Biochemist: The target is KhpA, an RNA-binding protein from Actinomycetota: MLSAALEHLVKGIVDHPDEVRITSATSPRGEVLEVRVHPDDRGRVIGRGGRNAKALRTLIGALAGSRRVRVDVADD

The starting nanobody is: QWQLVESGGGLVQAGGSLRLSCTASGFTYRQPLTAWYRQTAGNEREWVAFINRNGSTYYAKSVKGRFTISRDNAKNTVYLQMNSLKPEDTAVYYCATLALNRDKGEFSPYWGQGTPVTVSS

The predicted pose of the binder on its target:
């Protein structure tokens, strides 16, 4: 399950793993996985220059195969 | 440098078994997740199995009950045991991981070169 994989990855890099929440929603362009973390952890999940978010999207995209899946990091 | 090397692919008759290996080299990290995916002749890419760092495993519906993913931390290797193989399992199998550099807090994705598996009837 992609949300479980994403949850585990995010919990491995944050300082507040108990605050990690992954939600899944359907949009016209496919599935969206939304990552919500403690506010102090958003910078670590996004990473310098967006590098961590890009790495997460790349791996989740590979696991999704032909399925259209997007990963968003929530502001709040 | 991180490097993933797959091995264990080959030709096998339907009903047979193969064990694929994915060995990480470069240095020792806590890997957050290791996954197997495969690419068929039609360039369709399909995830197969993954194992998280705490040992929990997950499988695609098409392989559940036939394939088993496992990890040997002493050998820095993740395995995919493939039993009851079918012609539709024919593909190039890849392993992938996100490597975490804890000093910089940065993830880097890595892929192996792939190992071809052919299942004949």
């Amino acid at each position: 399950m992609l949300s479980a994989a994403l949850e585990h990855l995010v919990k491995g890099i944050v300082d507040h793993p108990d605050e990690v929440r992954i939600t899944s929603a359907t949009s016209p362009r496919g599935e969206v996985l939304e990552v919500r973390v403690h506010p102090d952890d958003r910078g670590r999940v996004i990473g310098r220059g967006g590098r961590n978010a890009k790495a997460l999207r790349t791996l989740i995209g590979a696991l999704a195969g032909s399925r259209r899946v997007r990963v968003d990091v929530a502001d709040d | 440098q991180w490097q993933l090397v797959e091995s264990g692919g080959g030709l096998v008759q339907a009903g047979g078994s193969l064990r694929l290996s994915c060995t990480a080299s470069g240095f020792t990290y806590r890997q957050p997740l290791t996954a197997w995916y495969r690419q068929t002749a039609g360039n369709e890419r399909e995830w197969v199995a993954f194992i998280n760092r705490n040992g929990s495993t997950y499988y695609a519906k098409s392989v559940k009950g036939r394939f088993t993913i496992s990890r040997d931390n002493a050998k820095n290797t993740v395995y995919l045991q493939m039993n009851s193989l079918k012609p539709e399992d024919t593909a190039v199998y890849y392993c992938a991981t996100l490597a975490l550099n804890r000093d910089k807090g940065e993830f880097s994705p890595y892929w192996g070169q792939g190992t071809p598996v052919t299942v004949s009837s």

How does it sit on the target?

Structural biologist: Structures and outcomes here all come from computation, with no assay behind them. Numbering runs sequentially along each chain, without an antibody scheme. The nanobody covers a largely hydrophobic, helical surface. CDR1 and CDR2 meet target M1, A4, A5, H8 and L9, while CDR3 spans target L9, I13 and the helix from R51 to L59. Framework W47 and W111 rest on target L63 and T58, respectively.

Biochemist: That is our working design, then. What do F50M and Y58F in CDR2 do?

Structural biologist: Predicted affinity is about the same, so neither is kept. Methionine retains target A5 but loses M1, and the ring at 58 shifts from target A4 to H8.

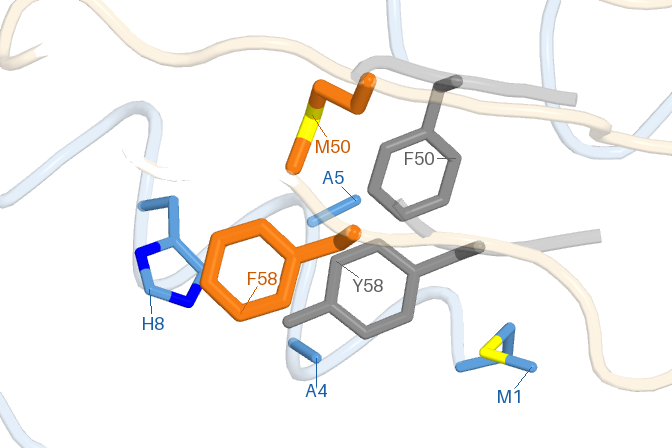
F50M and Y58F, with old side chains gray, new ones orange, and target M1, A4, A5 and H8 blue. Only one of the repeated predictions is pictured each time, with dashes for its possible hydrogen bonds; the text follows the consensus of the predictions, so the two can differ.

Biochemist: And N52V in CDR2, with A96L and L100N in CDR3?

Structural biologist: The predicted effect is negative. Originally, binder N52 meets target H8, A96 grazes target L59, and L100 lies against target I13. The mutant cannot be placed reliably, and no single change can be blamed.

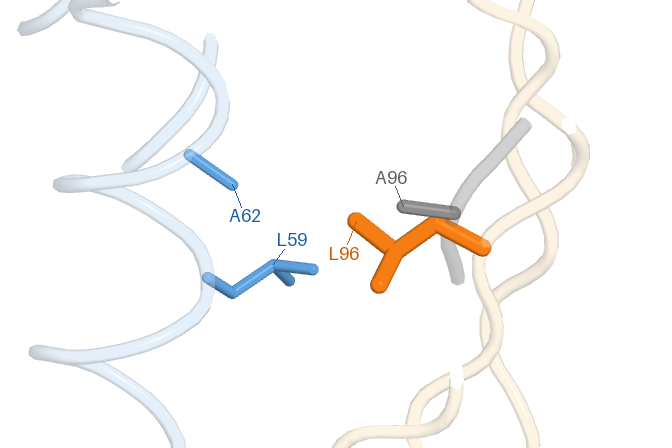
A96L beside target L59 and A62.

Biochemist: What about E106Y in CDR3?

Structural biologist: The predicted effect is neutral, and the glutamate stays. Tyrosine still leans on target R51 but cannot form the salt bridge, suggesting that the charge pair is dispensable.

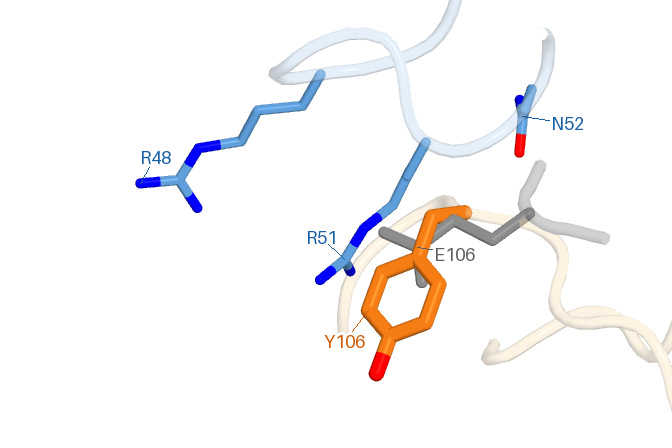
E106Y with target R48, R51 and N52.

Biochemist: P32H, F50M and P109L, one in each CDR?

Structural biologist: Together they are expected to hurt. Beforehand, P32 touches target H8 and L9, F50 target M1 and A5, and P109 target A55 and T58. The mutant's position is too uncertain to say what replaces those contacts.

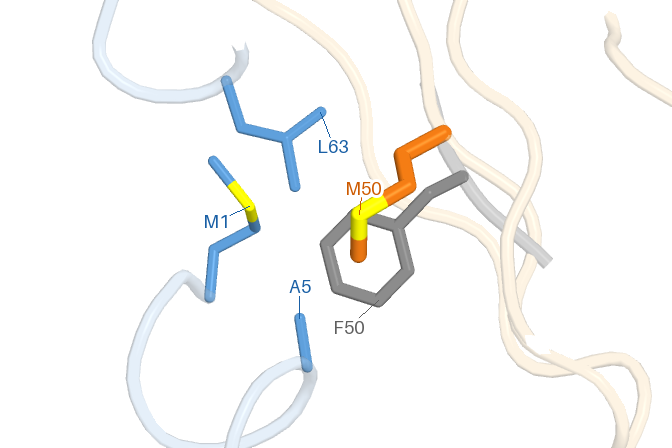
F50M near target M1, A5 and L63.

Biochemist: How do F107T and P109S in CDR3 fare?

Structural biologist: Predicted affinity decreases. F107 sits among target I13, N52 and L56, with P109 further along the target helix. Small polar replacements plausibly cover this surface poorly, though no dependable pose emerges.

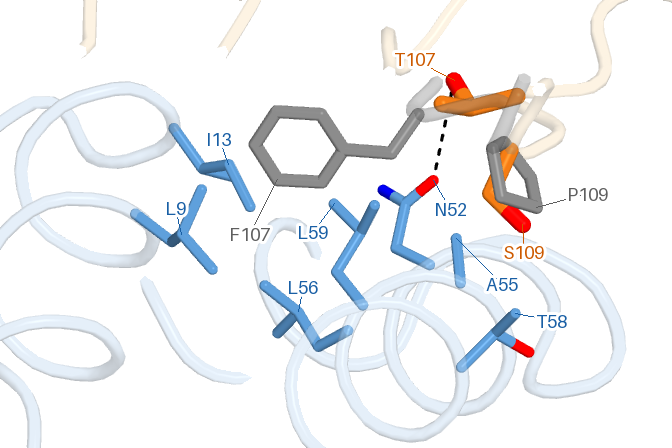
F107T and P109S with target I13, N52, A55, L56 and T58.

Biochemist: N52G in CDR2 with T97V in CDR3?

Structural biologist: Predicted affinity hardly moves, so the working design stands. Glycine gives up the contact with target H8, while binder R53 gains one with target G12. Neither residue at 97 touches the target consistently.

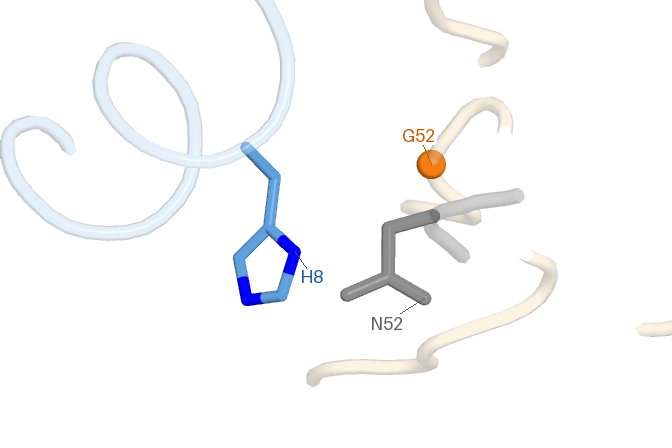
Binder N52G beside target H8.

Biochemist: What does P109Y do alone?

Structural biologist: It is predicted to weaken binding. Proline fits against target A55 and T58, whereas the tyrosine mutant has no reliable placement. Proline's compact ring may suit that spot, or its rigidity may shape CDR3.

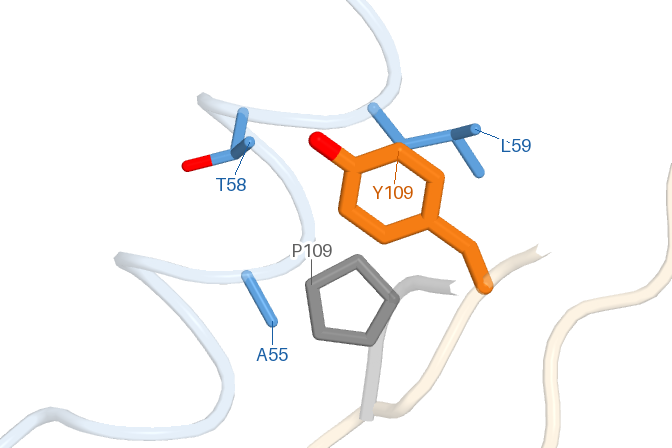
P109Y with target A55, T58 and L59.

Biochemist: And P32V in CDR1 with L98R in CDR3?

Structural biologist: Predicted affinity is lower. P32 touches target L9, and L98 nestles among target L9, A55, L56 and L59. Burying a charge there is probably costly, but the pose is uncertain and valine's share is unknown.

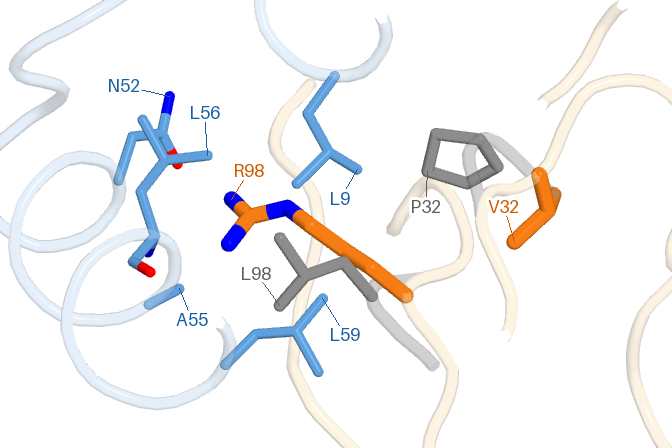
L98R and P32V laid onto the earlier design's pose, near target L9, A55, L56 and L59.

Biochemist: E106L with P109M?

Structural biologist: This pair has a negative predicted effect. It removes the glutamate paired with target R51 and the proline against target A55 and T58, leaving no trustworthy pose. The earlier single changes make the proline the likelier cause.

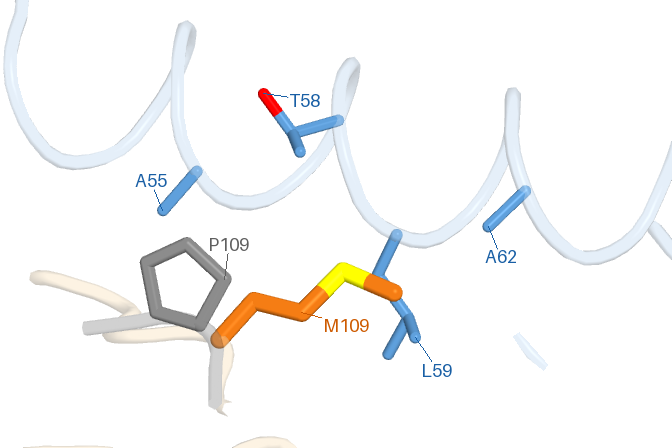
P109M overlaid on the earlier design's pose, with target A55, T58, L59 and A62.

Biochemist: What about R53T in CDR2?

Structural biologist: It is expected to make little difference and is not kept. The backbone hydrogen bond to target H8 persists, and threonine adds its own bond to that histidine without evident benefit.

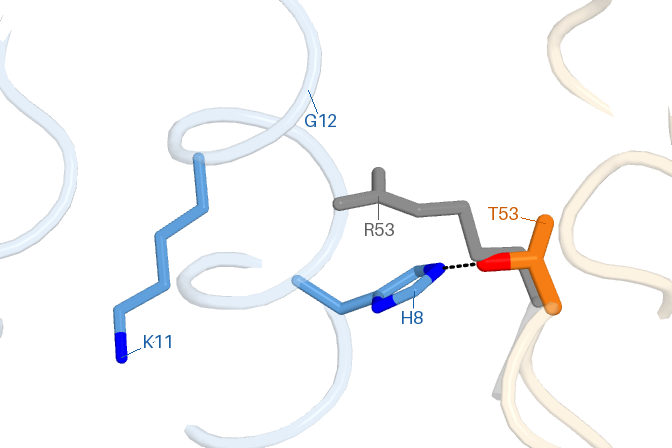
R53T beside target H8, K11 and G12.

Biochemist: And R53Y with P109V?

Structural biologist: They are predicted to weaken binding. R53 bonds to target H8 through the backbone, which threonine preserved, so I suspect the loss of proline against target A55 and T58. The mutant's own contacts remain unresolved.

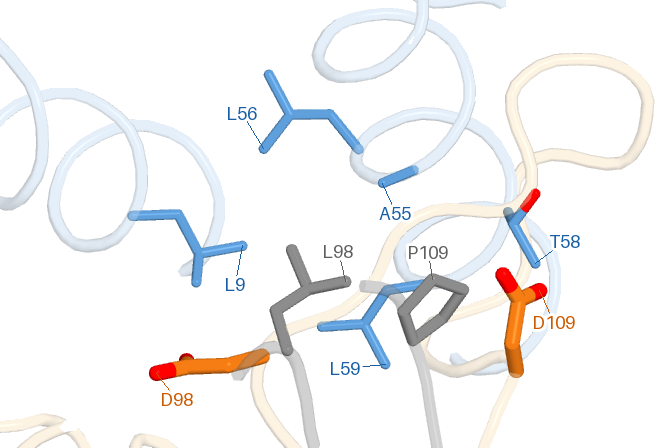
L98D and P109D laid onto the earlier design's pose, near target L9, A55, L56, T58 and L59.

Biochemist: L98D with P109D actually precedes that mutant. How does this CDR3 pair compare with the same working design?

Structural biologist: It is expected to hurt. Aspartates replace the leucine among target L9, A55, L56 and L59 and the proline at target A55 and T58. No clear pose results, but stripping water from charges against that surface should be unfavorable. Neither this pair nor R53Y with P109V is carried forward.

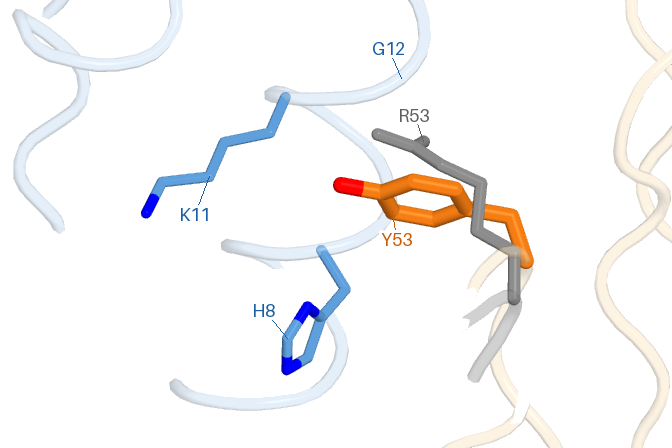
R53Y near target H8, K11 and G12.

Biochemist: What does P32L in CDR1 do?

Structural biologist: Predicted affinity increases, and this becomes the working design. Like proline, leucine touches target L9 and makes a backbone hydrogen bond to target H8. It may fill the space better, but the contacts alone do not explain the gain.

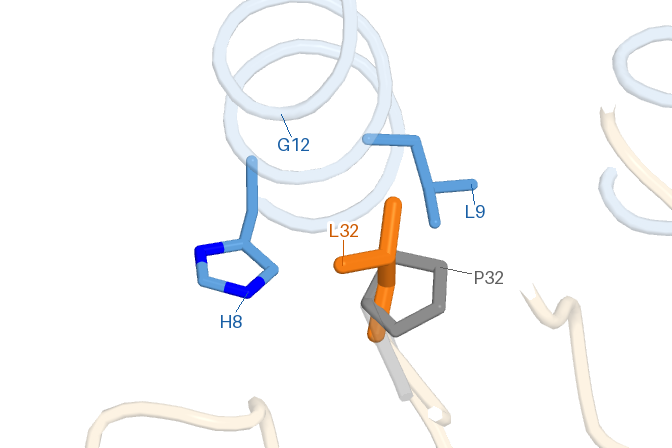
P32L with target H8, L9 and G12.

Biochemist: N54G in CDR2, with L100Y and F107L in CDR3?

Structural biologist: The predicted effect is positive, and all three are kept. Glycine drops a contact with target H8, and Y100 stays on target I13. L107 preserves the contacts with target I13, N52 and L56, including the backbone hydrogen bond to N52. Elsewhere, L98 picks up target L56 and P109 loses target A55. CDR3 may settle more favorably, but the credit cannot be divided.

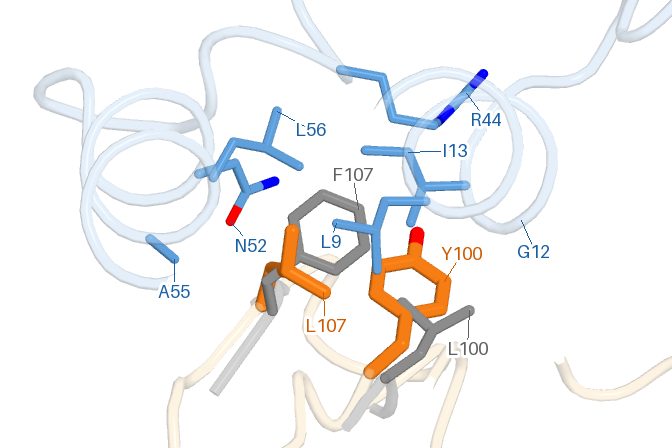
F107L and L100Y among target I13, R44, N52 and L56.

Biochemist: How does Y58L in CDR2 fare?

Structural biologist: Predicted affinity is much lower. In this working design, tyrosine touches target M1, A4 and H8 and hydrogen-bonds to H8; leucine reaches only A4. P109 regains target A55, but L32, R45 and L98 lose target L9, A62 and L56, respectively, suggesting a wider disturbance.

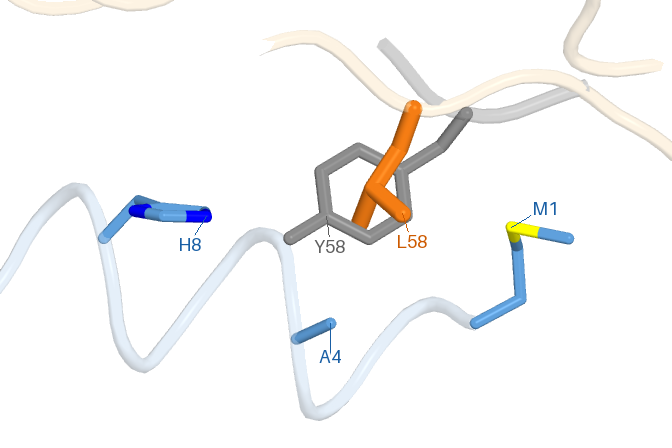
Y58L beside target M1, A4 and H8.

Biochemist: And Y100N?

Structural biologist: It is expected to hurt considerably. Tyrosine rests on target I13, whereas asparagine only brushes target G12 and I13, and L32 loses target L9. A short polar side chain apparently covers this patch poorly.

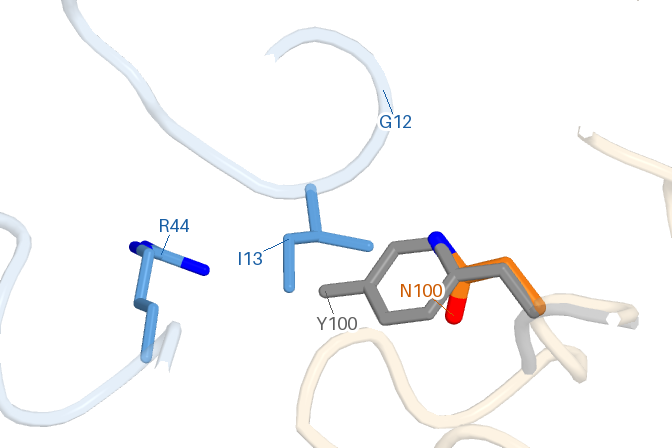
Y100N with target G12, I13 and R44.

Biochemist: Y58E with Y100W?

Structural biologist: Predicted affinity is higher, and both enter the working design. Tryptophan holds target I13 and extends to target R44, while glutamate keeps only target A4, as leucine did. The larger ring may outweigh the contacts lost at 58, although neither change appears alone.

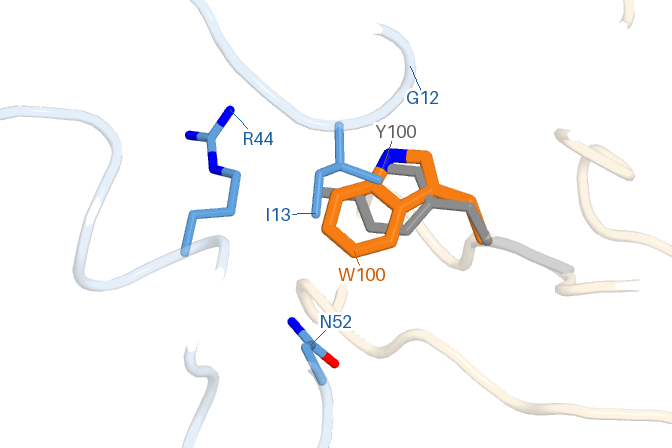
Y100W with target G12, I13, R44 and N52.

Biochemist: What about L107I?

Structural biologist: Predicted affinity decreases sharply, so leucine stays. Both isomers touch target I13, N52, A55 and L56 and keep the backbone hydrogen bond, and L32 even gains target I13. The contacts do not explain the drop; branching nearer the backbone might strain the loop.

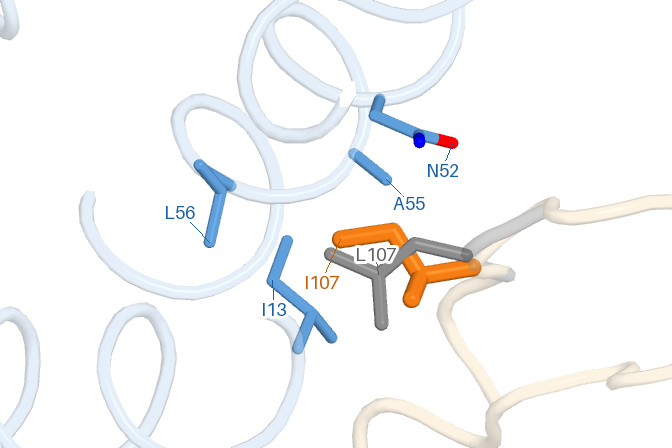
L107I among target I13, N52, A55 and L56.

Biochemist: Which design comes out best overall?

Structural biologist: The one carrying P32L, N54G, Y58E, L100W and F107L: QWQLVESGGGLVQAGGSLRLSCTASGFTYRQLLTAWYRQTAGNEREWVAFINRGGSTEYAKSVKGRFTISRDNAKNTVYLQMNSLKPEDTAVYYCATLAWNRDKGELSPYWGQGTPVTVSS

Its predicted affinity is far higher than the starting design's, with moderate confidence in the modelled interface.

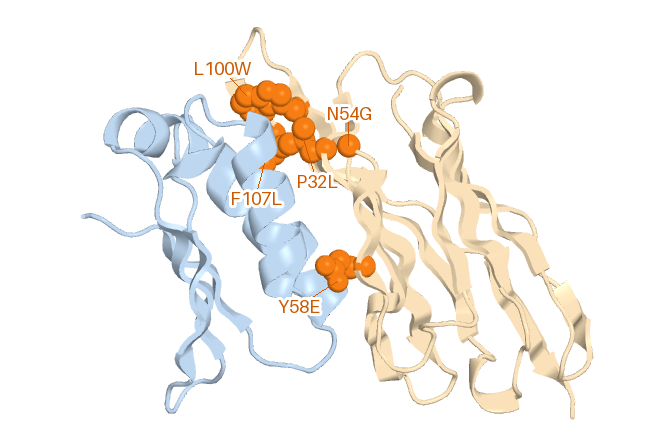
The final complex, with the target pale blue, the binder pale orange and side chains that differ from the start as orange spheres.

Biochemist: So what does this target want from a binder?

Structural biologist: The predictions favor hydrophobic cover for its helices: leucine at binder 32 and 98 around target L9, a large aromatic at 100 against target I13, and leucine at 107, with a backbone hydrogen bond to target N52. They also favor keeping P109 against target T58, since every mutant replacing it has lower predicted affinity. Binder 52, 53 and 106 look more tolerant, while the result at 58 depends on the replacement or its accompanying changes. They argue against charges at 98, a short polar residue at 100, leucine at 58 and isoleucine at 107.